Designing a minibinder for a putative bacterial type II restriction endonuclease

Target sequence: MVNDERLLIASHIKPWIKCNDKEKIDPKNGIILTPTYDKLFDRGFISFDENKRLLLSPWLSPMNIKRLNLSENKIIKELQLDIQRENYMQYHRENVFKR

Starting binder: MKSLSEKLREIIKENEKDLRDMGFDWVDVDIFREGDILKPKVYYDNPNTSPEVLGNNFYLFFLINFPQYLDSLIEITMIREKKN

The two are predicted to dock like this:
Amino acid sequence: MVNDERLLIASHIKPWIKCNDKEKIDPKNGIILTPTYDKLFDRGFISFDENKRLLLSPWLSPMNIKRLNLSENKIIKELQLDIQRENYMQYHRENVFKR
Amino acid sequence: MKSLSEKLREIIKENEKDLRDMGFDWVDVDIFREGDILKPKVYYDNPNTSPEVLGNNFYLFFLINFPQYLDSLIEITMIREKKN
């Protein structure tokens, strides 16, 4: 498994289409993710709790979990999640993440 | 030279058990292009799992096997067909 920081992208935490005008340009409505995590996050297959733990949707197949080398509750130390971003992340957990 | 559809069908055959465990009792694919948009049509049979769940998991399966399309526009169509 390779974690290459040069392949990182800025992802909206609260989806852009759901944002008001202030939220669309708020730099705190953003988080740096690998392209793979961005796709998982955007599709609601993953989210993050307040302690930077990886949450996995029960709808993400075991085959994909294994092949993507994902570990539920793994602490993602590099995640820049602060108190200002947490409000957006709570929206993601409640409205985007597939329970 | 094999098409993308033919390459994917070979990968599907190699992963039949895992795809069945994912919820594809049967699956086949035909990949089209419309401009810059890659359009896989995924033919499957499974009465018990929503096409949204299956389609999203197939999307990940596709990208895992063809990471060169990670930045591509991809529109998957899920087509349920009973296989005779």
């Amino acid at each position: 498994m390779v974690n290459d920081e040069r392949l990182l992208i800025a992802s909206h935490i609260k989806p852009w289409i759901k944002c008001n005008d202030k939220e669309k340009i708020d730099p705190k409505n953003g988080i740096i993710l690998t392209p793979t995590y961005d796709k998982l996050f955007d599709r609601g297959f993953i989210s993050f709790d307040e302690n930077k733990r990886l949450l996995l949707s029960p709808w993400l197949s075991p085959m994909n979990i294994k092949r993507l080398n994902l570990s539920e509750n793994k602490i993602i130390k590099e995640l820049q999640l602060d108190i200002q971003r947490e409000n957006y992340m709570q929206y993601h957990r409640e409205n985007v993440f597939k329970r | 030279m094999k098409s993308l559809s033919e390459k994917l069908r070979e990968i599907i055959k190699e992963n039949e058990k895992d795809l069945r465990d994912m919820g594809f009792d049967w699956v086949d694919v035909d990949i089209f292009r419309e401009g810059d948009i890659l359009k896989p049509k995924v033919y499957y049979d499974n009465p018990n799992t929503s096409p949204e769940v299956l389609g999203n998991n197939f999307y990940l399966f596709f990208l895992i096997n063809f990471p060169q399309y990670l930045d591509s526009l991809i529109e998957i169509t899920m087509i349920r067909e009973k296989k005779n």

Every structure described here, and every effect on binding, is a computed prediction rather than a measurement.

1. Problem: What does E52D/V53Y, in the binder's second helix, do to the starting design? Solution: The pair is strongly favored by the calculation and becomes the incumbent. E52 forms a salt bridge with target K98, whereas the shorter D52 rests against target W59. V53 touches only that tryptophan, while Y53 also reaches target S61, and the backbone of binder L70 gains a hydrogen bond to target K39. Broader coverage around the tryptophan may outweigh the lost salt bridge, but this step cannot separate the edits.

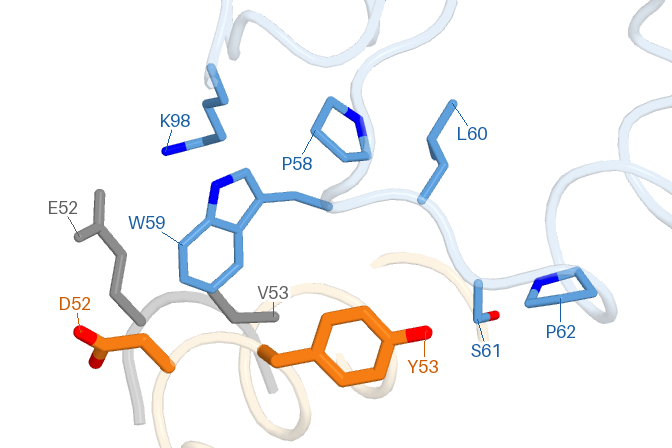
E52D/V53Y near target W59, S61 and K98, with old side chains in gray, new ones in orange and target residues in blue. Each close-up shows one of several predicted models, with close polar atoms joined by dashes; a bond that most other predictions lack is treated as absent in the text.

2. Problem: How does the incumbent respond to S50V/D52V/N56L, in the second helix and the loop before it? Solution: It ranks much worse, and the edits are dropped. In the incumbent, S50 grazes target W59, D52 lies against it, and N56 meets target F45. Greasier side chains might seem suited to these aromatic partners, yet the variant cannot be placed reliably on the target, so no new contacts can be read and no single edit blamed.

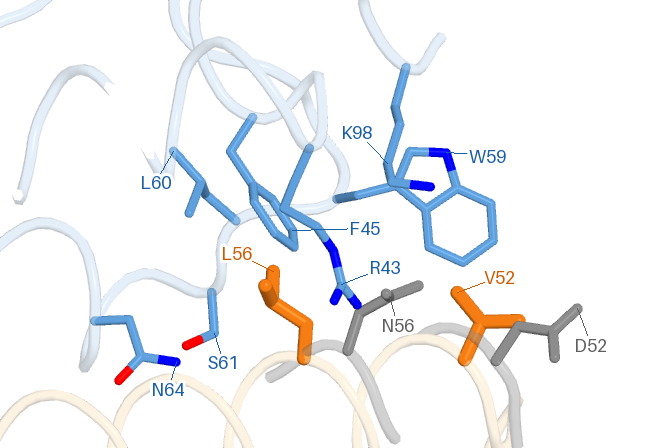
N56L and D52V near target F45 and W59, with the variant laid onto the earlier design's pose.

3. Problem: What follows from N56Q/N57V/F61W, all in the second helix? Solution: The calculation heavily disfavors them, and the incumbent stays. Beforehand, N56 touches target F45 and F61 touches target M63, while N57 hydrogen-bonds to the backbone of target W59 and S61, and also to S61 and N64 themselves. The variant has no trustworthy binding position. Valine's side chain cannot make hydrogen bonds, so N57V is a reasonable suspect, though the other edits may contribute.

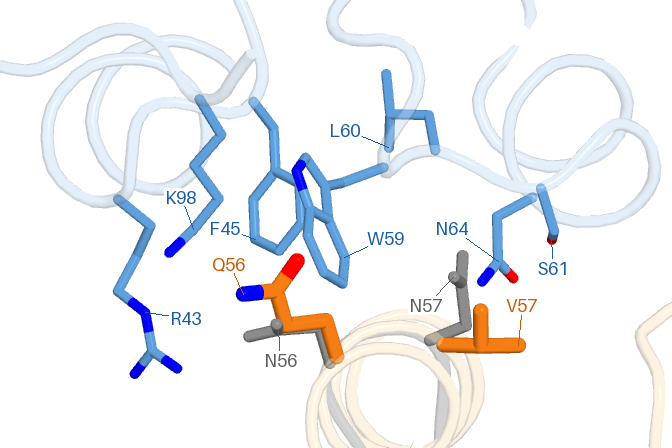
N56Q and N57V near target F45, W59, S61 and N64, with the variant overlaid on the earlier design's pose.

4. Problem: Does N46S, in a binder loop, make a difference? Solution: It is predicted to be helpful and joins the incumbent. Neither asparagine nor serine keeps a steady contact with the target, although binder I64 now leans on target N64. The effect may be indirect, perhaps through the loop's shape; the contacts do not settle it.

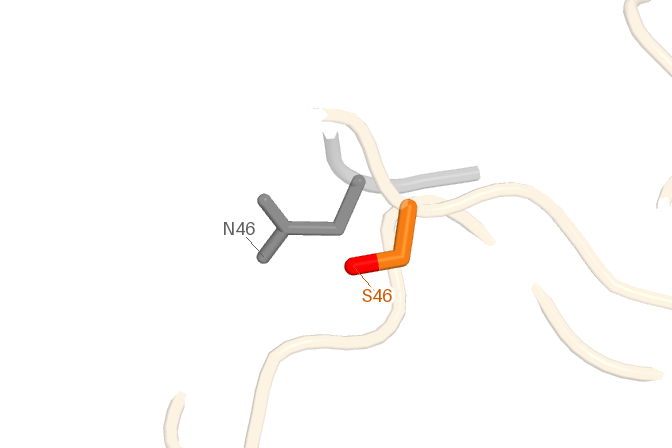
N46S, with no target residue close enough to be drawn.

5. Problem: What happens when Y53V restores the original residue at this helix position? Solution: The design ranks far worse, so Y53 is kept. Tyrosine spans target W59 and S61, while valine reaches only W59, and a renewed contact between binder D52 and W59 does not compensate. In this setting the larger ring appears to supply useful coverage, which suggests that it contributed to the gain in step 1.

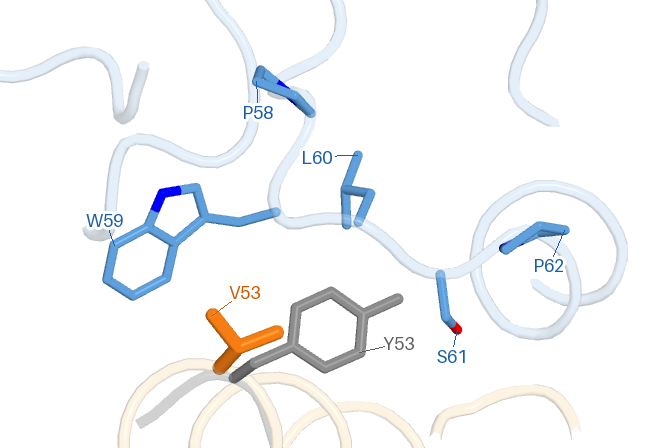
Y53V beside target W59 and S61.

6. Problem: How does I31V/N56I, in the first strand and second helix, compare with the incumbent? Solution: The pair is disfavored by the calculation and set aside. Position 31 has no lasting target contact with either residue. I56 retains the asparagine's contact with target F45 and adds W59, but binder Y59 loses target K39 and binder L60 loses target L40. The local gain may cost a good fit further along the helix, though an effect of I31V on the fold cannot be excluded.

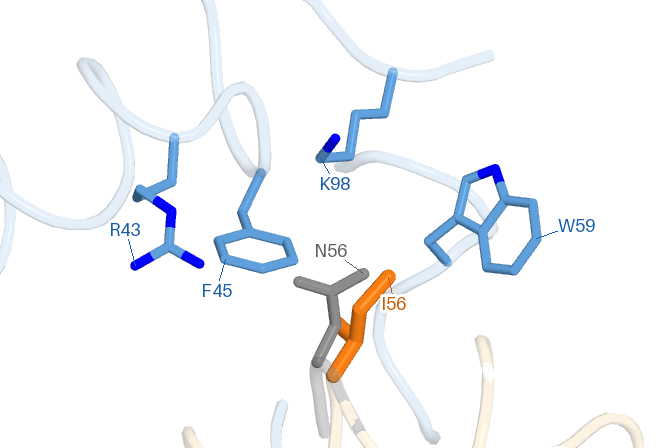
N56I near target F45 and W59.

7. Problem: What is the effect of N57D, which exchanges an amide for an acid in the second helix? Solution: It is predicted to be very harmful and is rejected. The incumbent's N57 bonds to target W59, S61 and N64, whereas the variant finds no dependable placement. Aspartate has almost the same shape but cannot donate side-chain hydrogen bonds, and it brings a charge. The likely lesson is that this stretch of target backbone needs a neutral donor, which also fits the valine in step 3.

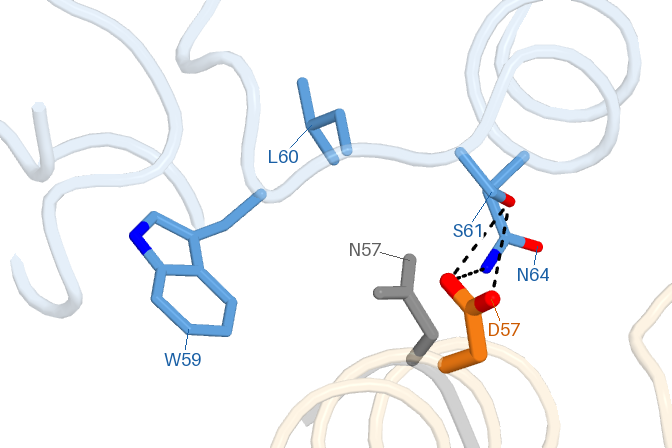
N57D near target W59, S61 and N64, with the variant laid onto the earlier design's pose.

8. Problem: Where does N15L/D18A/L70M, in the first helix and a later loop, leave the design? Solution: It ranks much worse, and the incumbent is unchanged. N15 hydrogen-bonds to target R67 and D18 forms a salt bridge with it; L15 only brushes the arginine, and A18 keeps just the contact with target M63. M70 holds target K39, including through a backbone hydrogen bond, but lacks the leucine's contact with P35. Binder N65 picks up a hydrogen bond to R67, yet losing that arginine's acidic partner plausibly costs more. None of the edits is isolated.

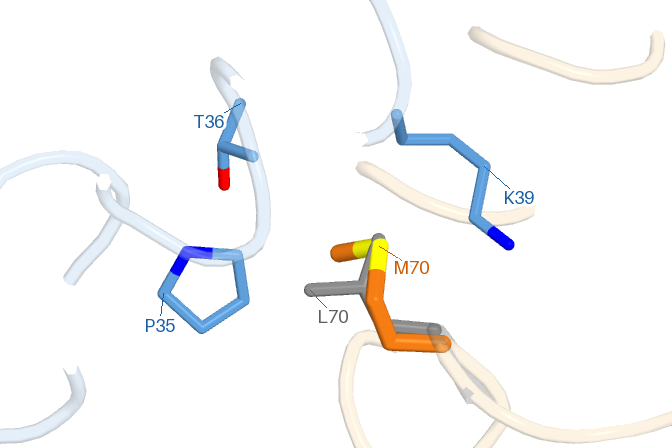
L70M near target P35, T36 and K39.

9. Problem: What comes of P40M/Y53V/N56I, in the second strand and second helix? Solution: The combination is favored by the calculation and becomes the incumbent. Position 40 makes no steady target contact before or after, but the binder shifts on the target. V53 touches target F45 and W59, where tyrosine touched W59 and S61. I56 extends beyond F45 to target K39 and L40, a largely nonpolar patch that should suit isoleucine. Binder Y59 gains a hydrogen bond to target T36, and N57 now meets target L60. In exchange, binder N15 loses its bond to R67, M22 leaves S61, and N57 gives up one of its bonds to S61. Since Y53V and N56I both appear in earlier losing variants, their value seems to depend on their surroundings. The share due to P40M is unknown.

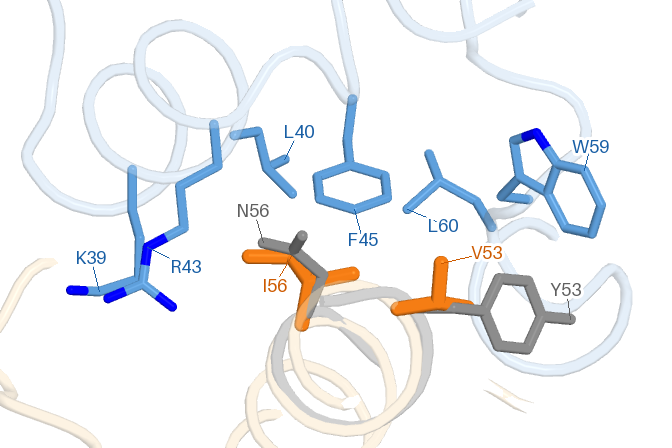
N56I and Y53V near target K39, L40, F45 and W59, with the old binder laid onto the new pose.

10. Problem: How does I56T, another branched side chain at this helix position, fare? Solution: The calculation strongly disfavors it, so I56 remains. Threonine hydrogen-bonds to target R43 and still touches F45, but no longer reaches K39 or L40. Further away, binder D71 loses its contacts with target T34 and P35. In this arrangement, a new hydrogen bond seems a poor substitute for isoleucine's nonpolar bulk.

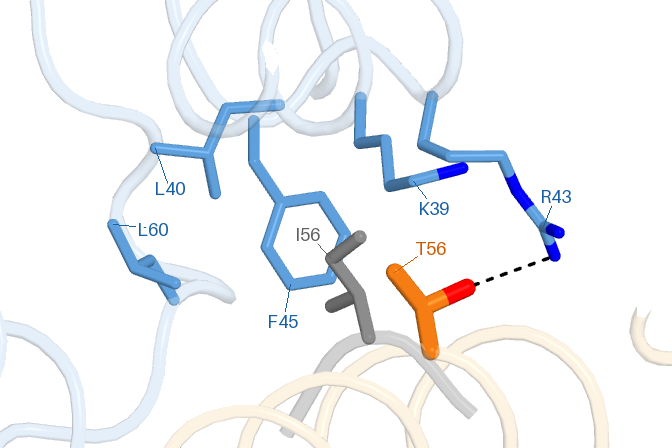
I56T among target K39, L40, R43 and F45.

11. Problem: What does I56Q/I76Y, in the second helix and third strand, do? Solution: It is predicted to be very harmful and is not carried forward. Both isoleucines lie against target K39; afterward, Q56 touches only F45 and Y76 just skims R43. The binder shifts, regaining older contacts such as binder N15 with target R67, but losing those of V53 with target F45, N57 with target L60, and the Y59 bond to target T36. The edits appear to undo much of step 9, perhaps by uncovering the hydrocarbon stem of K39, though their separate roles are unresolved.

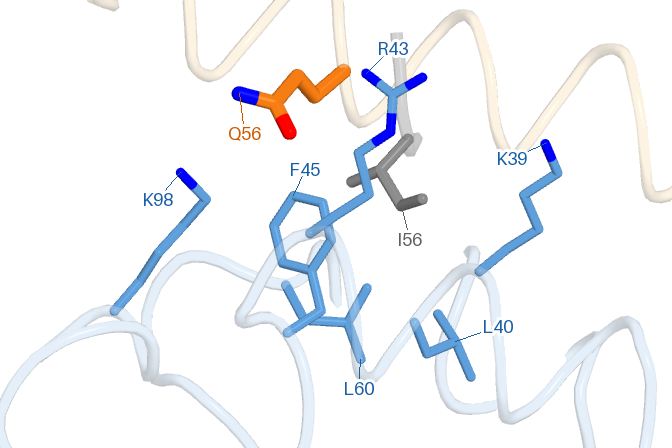
I56Q near target K39, L40, R43 and F45.

12. Problem: What is the result of L60D/F61M in the second helix? Solution: The variant ranks far worse and is discarded. Binder L60 nestles among target L40, N64 and L68, while F61 only grazes N64. The calculation cannot settle on a position for the variant. Burying a charge between leucines is costly, making L60D the likelier cause, but that is an inference.

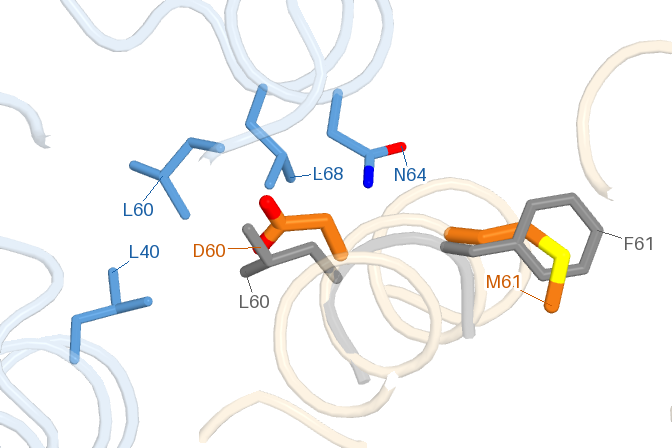
L60D and F61M near target L40, N64 and L68, with the variant overlaid on the earlier design's pose.

13. Problem: How does the design take F61Y/L70F, in the second helix and the following loop? Solution: The pair is predicted to be harmless, ranking about level, and the incumbent stays. F61 and L70 only brush target N64 and T36, respectively. Y61 instead rests on target M63, as binder M22 now does, and F70 meets target L68. The added contacts bring no clear advantage, suggesting that these positions are peripheral in the current arrangement.

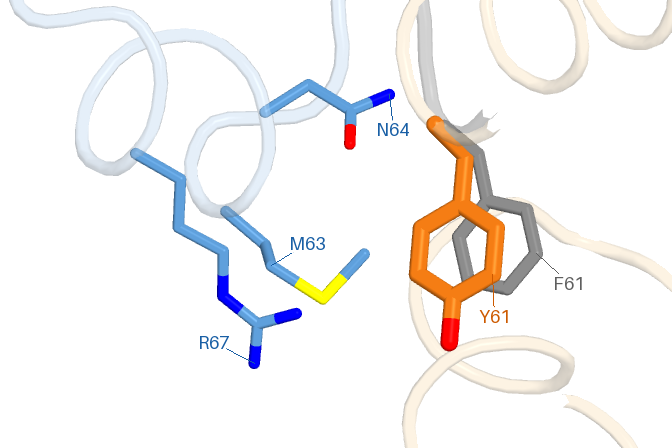
F61Y near target M63, N64 and R67.

14. Problem: What happens with D71P, in the same loop? Solution: The ranking is essentially unchanged, and D71 is retained. Aspartate forms a salt bridge with target R6, hydrogen-bonds to T34 and T36, and lies against P35. Proline makes only glancing contact with target E5, L7 and P35; binder Y59 also loses its bond to T36, and binder L73 leaves P35. The contacts do not explain why so much loss costs so little. Exposed polar bonds may add little over bonds to water, or proline may stiffen the loop.

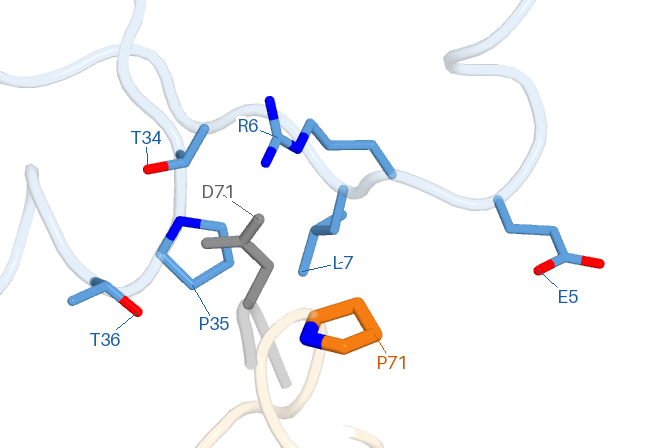
D71P near target R6, T34, P35 and T36.

15. Problem: How does L60I/F61L/S72W, across the second helix and that loop, compare? Solution: It is heavily disfavored by the calculation, leaving the incumbent in place. Binder L60 sits among target L40, N64 and L68, whereas F61 and S72 have only slight contact with target N64 and P35. No reliable complex emerges for the variant. Isoleucine's different branching may fit the leucine's site poorly, or tryptophan may crowd the loop; this step cannot tell.

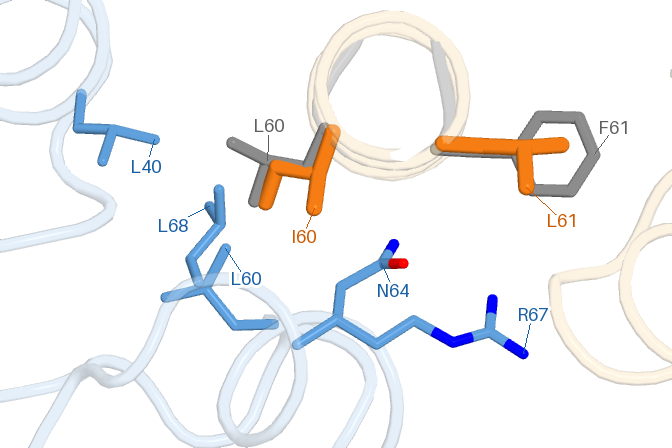
L60I and F61L near target L40, N64 and L68, with the variant laid onto the earlier design's pose.

16. Problem: What does Y59T/L60Y/S72M, in the same helix and loop, produce? Solution: It ranks much worse and is not adopted. The binder takes a different position altogether. T59 touches target I32, replacing the tyrosine's hold on T36 and K39. Y60 leaves the leucine's site for target I31, I32, Q80 and R85, hydrogen-bonding to the I32 backbone, and M72 grazes target L8, I9 and A10 instead of P35. Changing both neighboring helix residues probably spoils the original fit, and the new contacts do not make up for it.

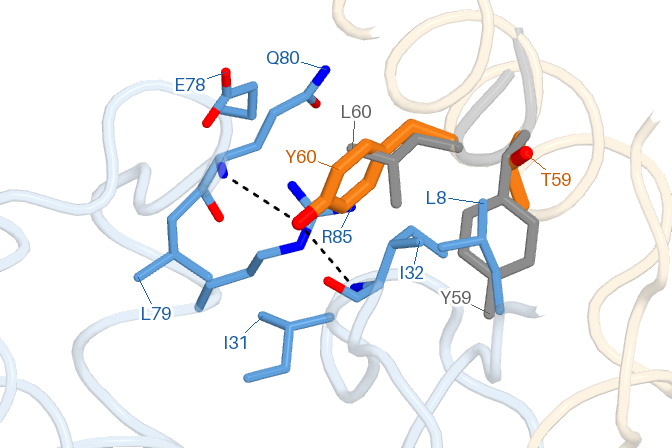
L60Y and Y59T near target I31, I32, Q80 and R85, with the old binder laid onto the new pose.

The best design overall is the incumbent from step 9. It carries P40M/N46S/E52D/N56I, with position 53 back at its original valine. It ranks far better than the start, and its interface is predicted with confidence.

Final binder: MKSLSEKLREIIKENEKDLRDMGFDWVDVDIFREGDILKMKVYYDSPNTSPDVLGINFYLFFLINFPQYLDSLIEITMIREKKN

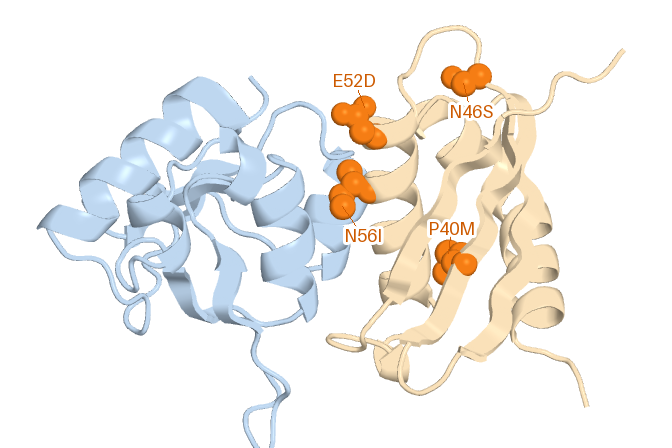
The whole final complex, with the target in pale blue, the binder in pale orange and side chains that differ from the start as orange spheres.

The predictions favor a binder whose second helix carries the interface. The clearest preferences are a neutral amide at binder position 57, bonding to the backbone of target W59 and S61 and to N64, and, in the final arrangement, isoleucine at 56 against target K39, L40 and F45. Position 53 depends on context: tyrosine is favored alongside N56, while valine serves alongside I56 and M40. Leucine at 60, between target L40 and L68, looks worth keeping, although it is only ever changed together with other residues.

Around this core, binder Y59 bonds to target T36, I64 covers target N64, R67 and L68, and D18 pairs with target R67. Binder L73 meets target L7 and P35, while I76 and the backbone of I74 hold target K39. These roles rest on modelled contacts rather than isolated edits. Positions 61, 70 and 71 tolerate some change, even though D71 looks well connected. The calculation argues against an acid at 57 or threonine in place of I56 and, less directly, against charge or a different shape at 60 and stripping the polar partners from target R67.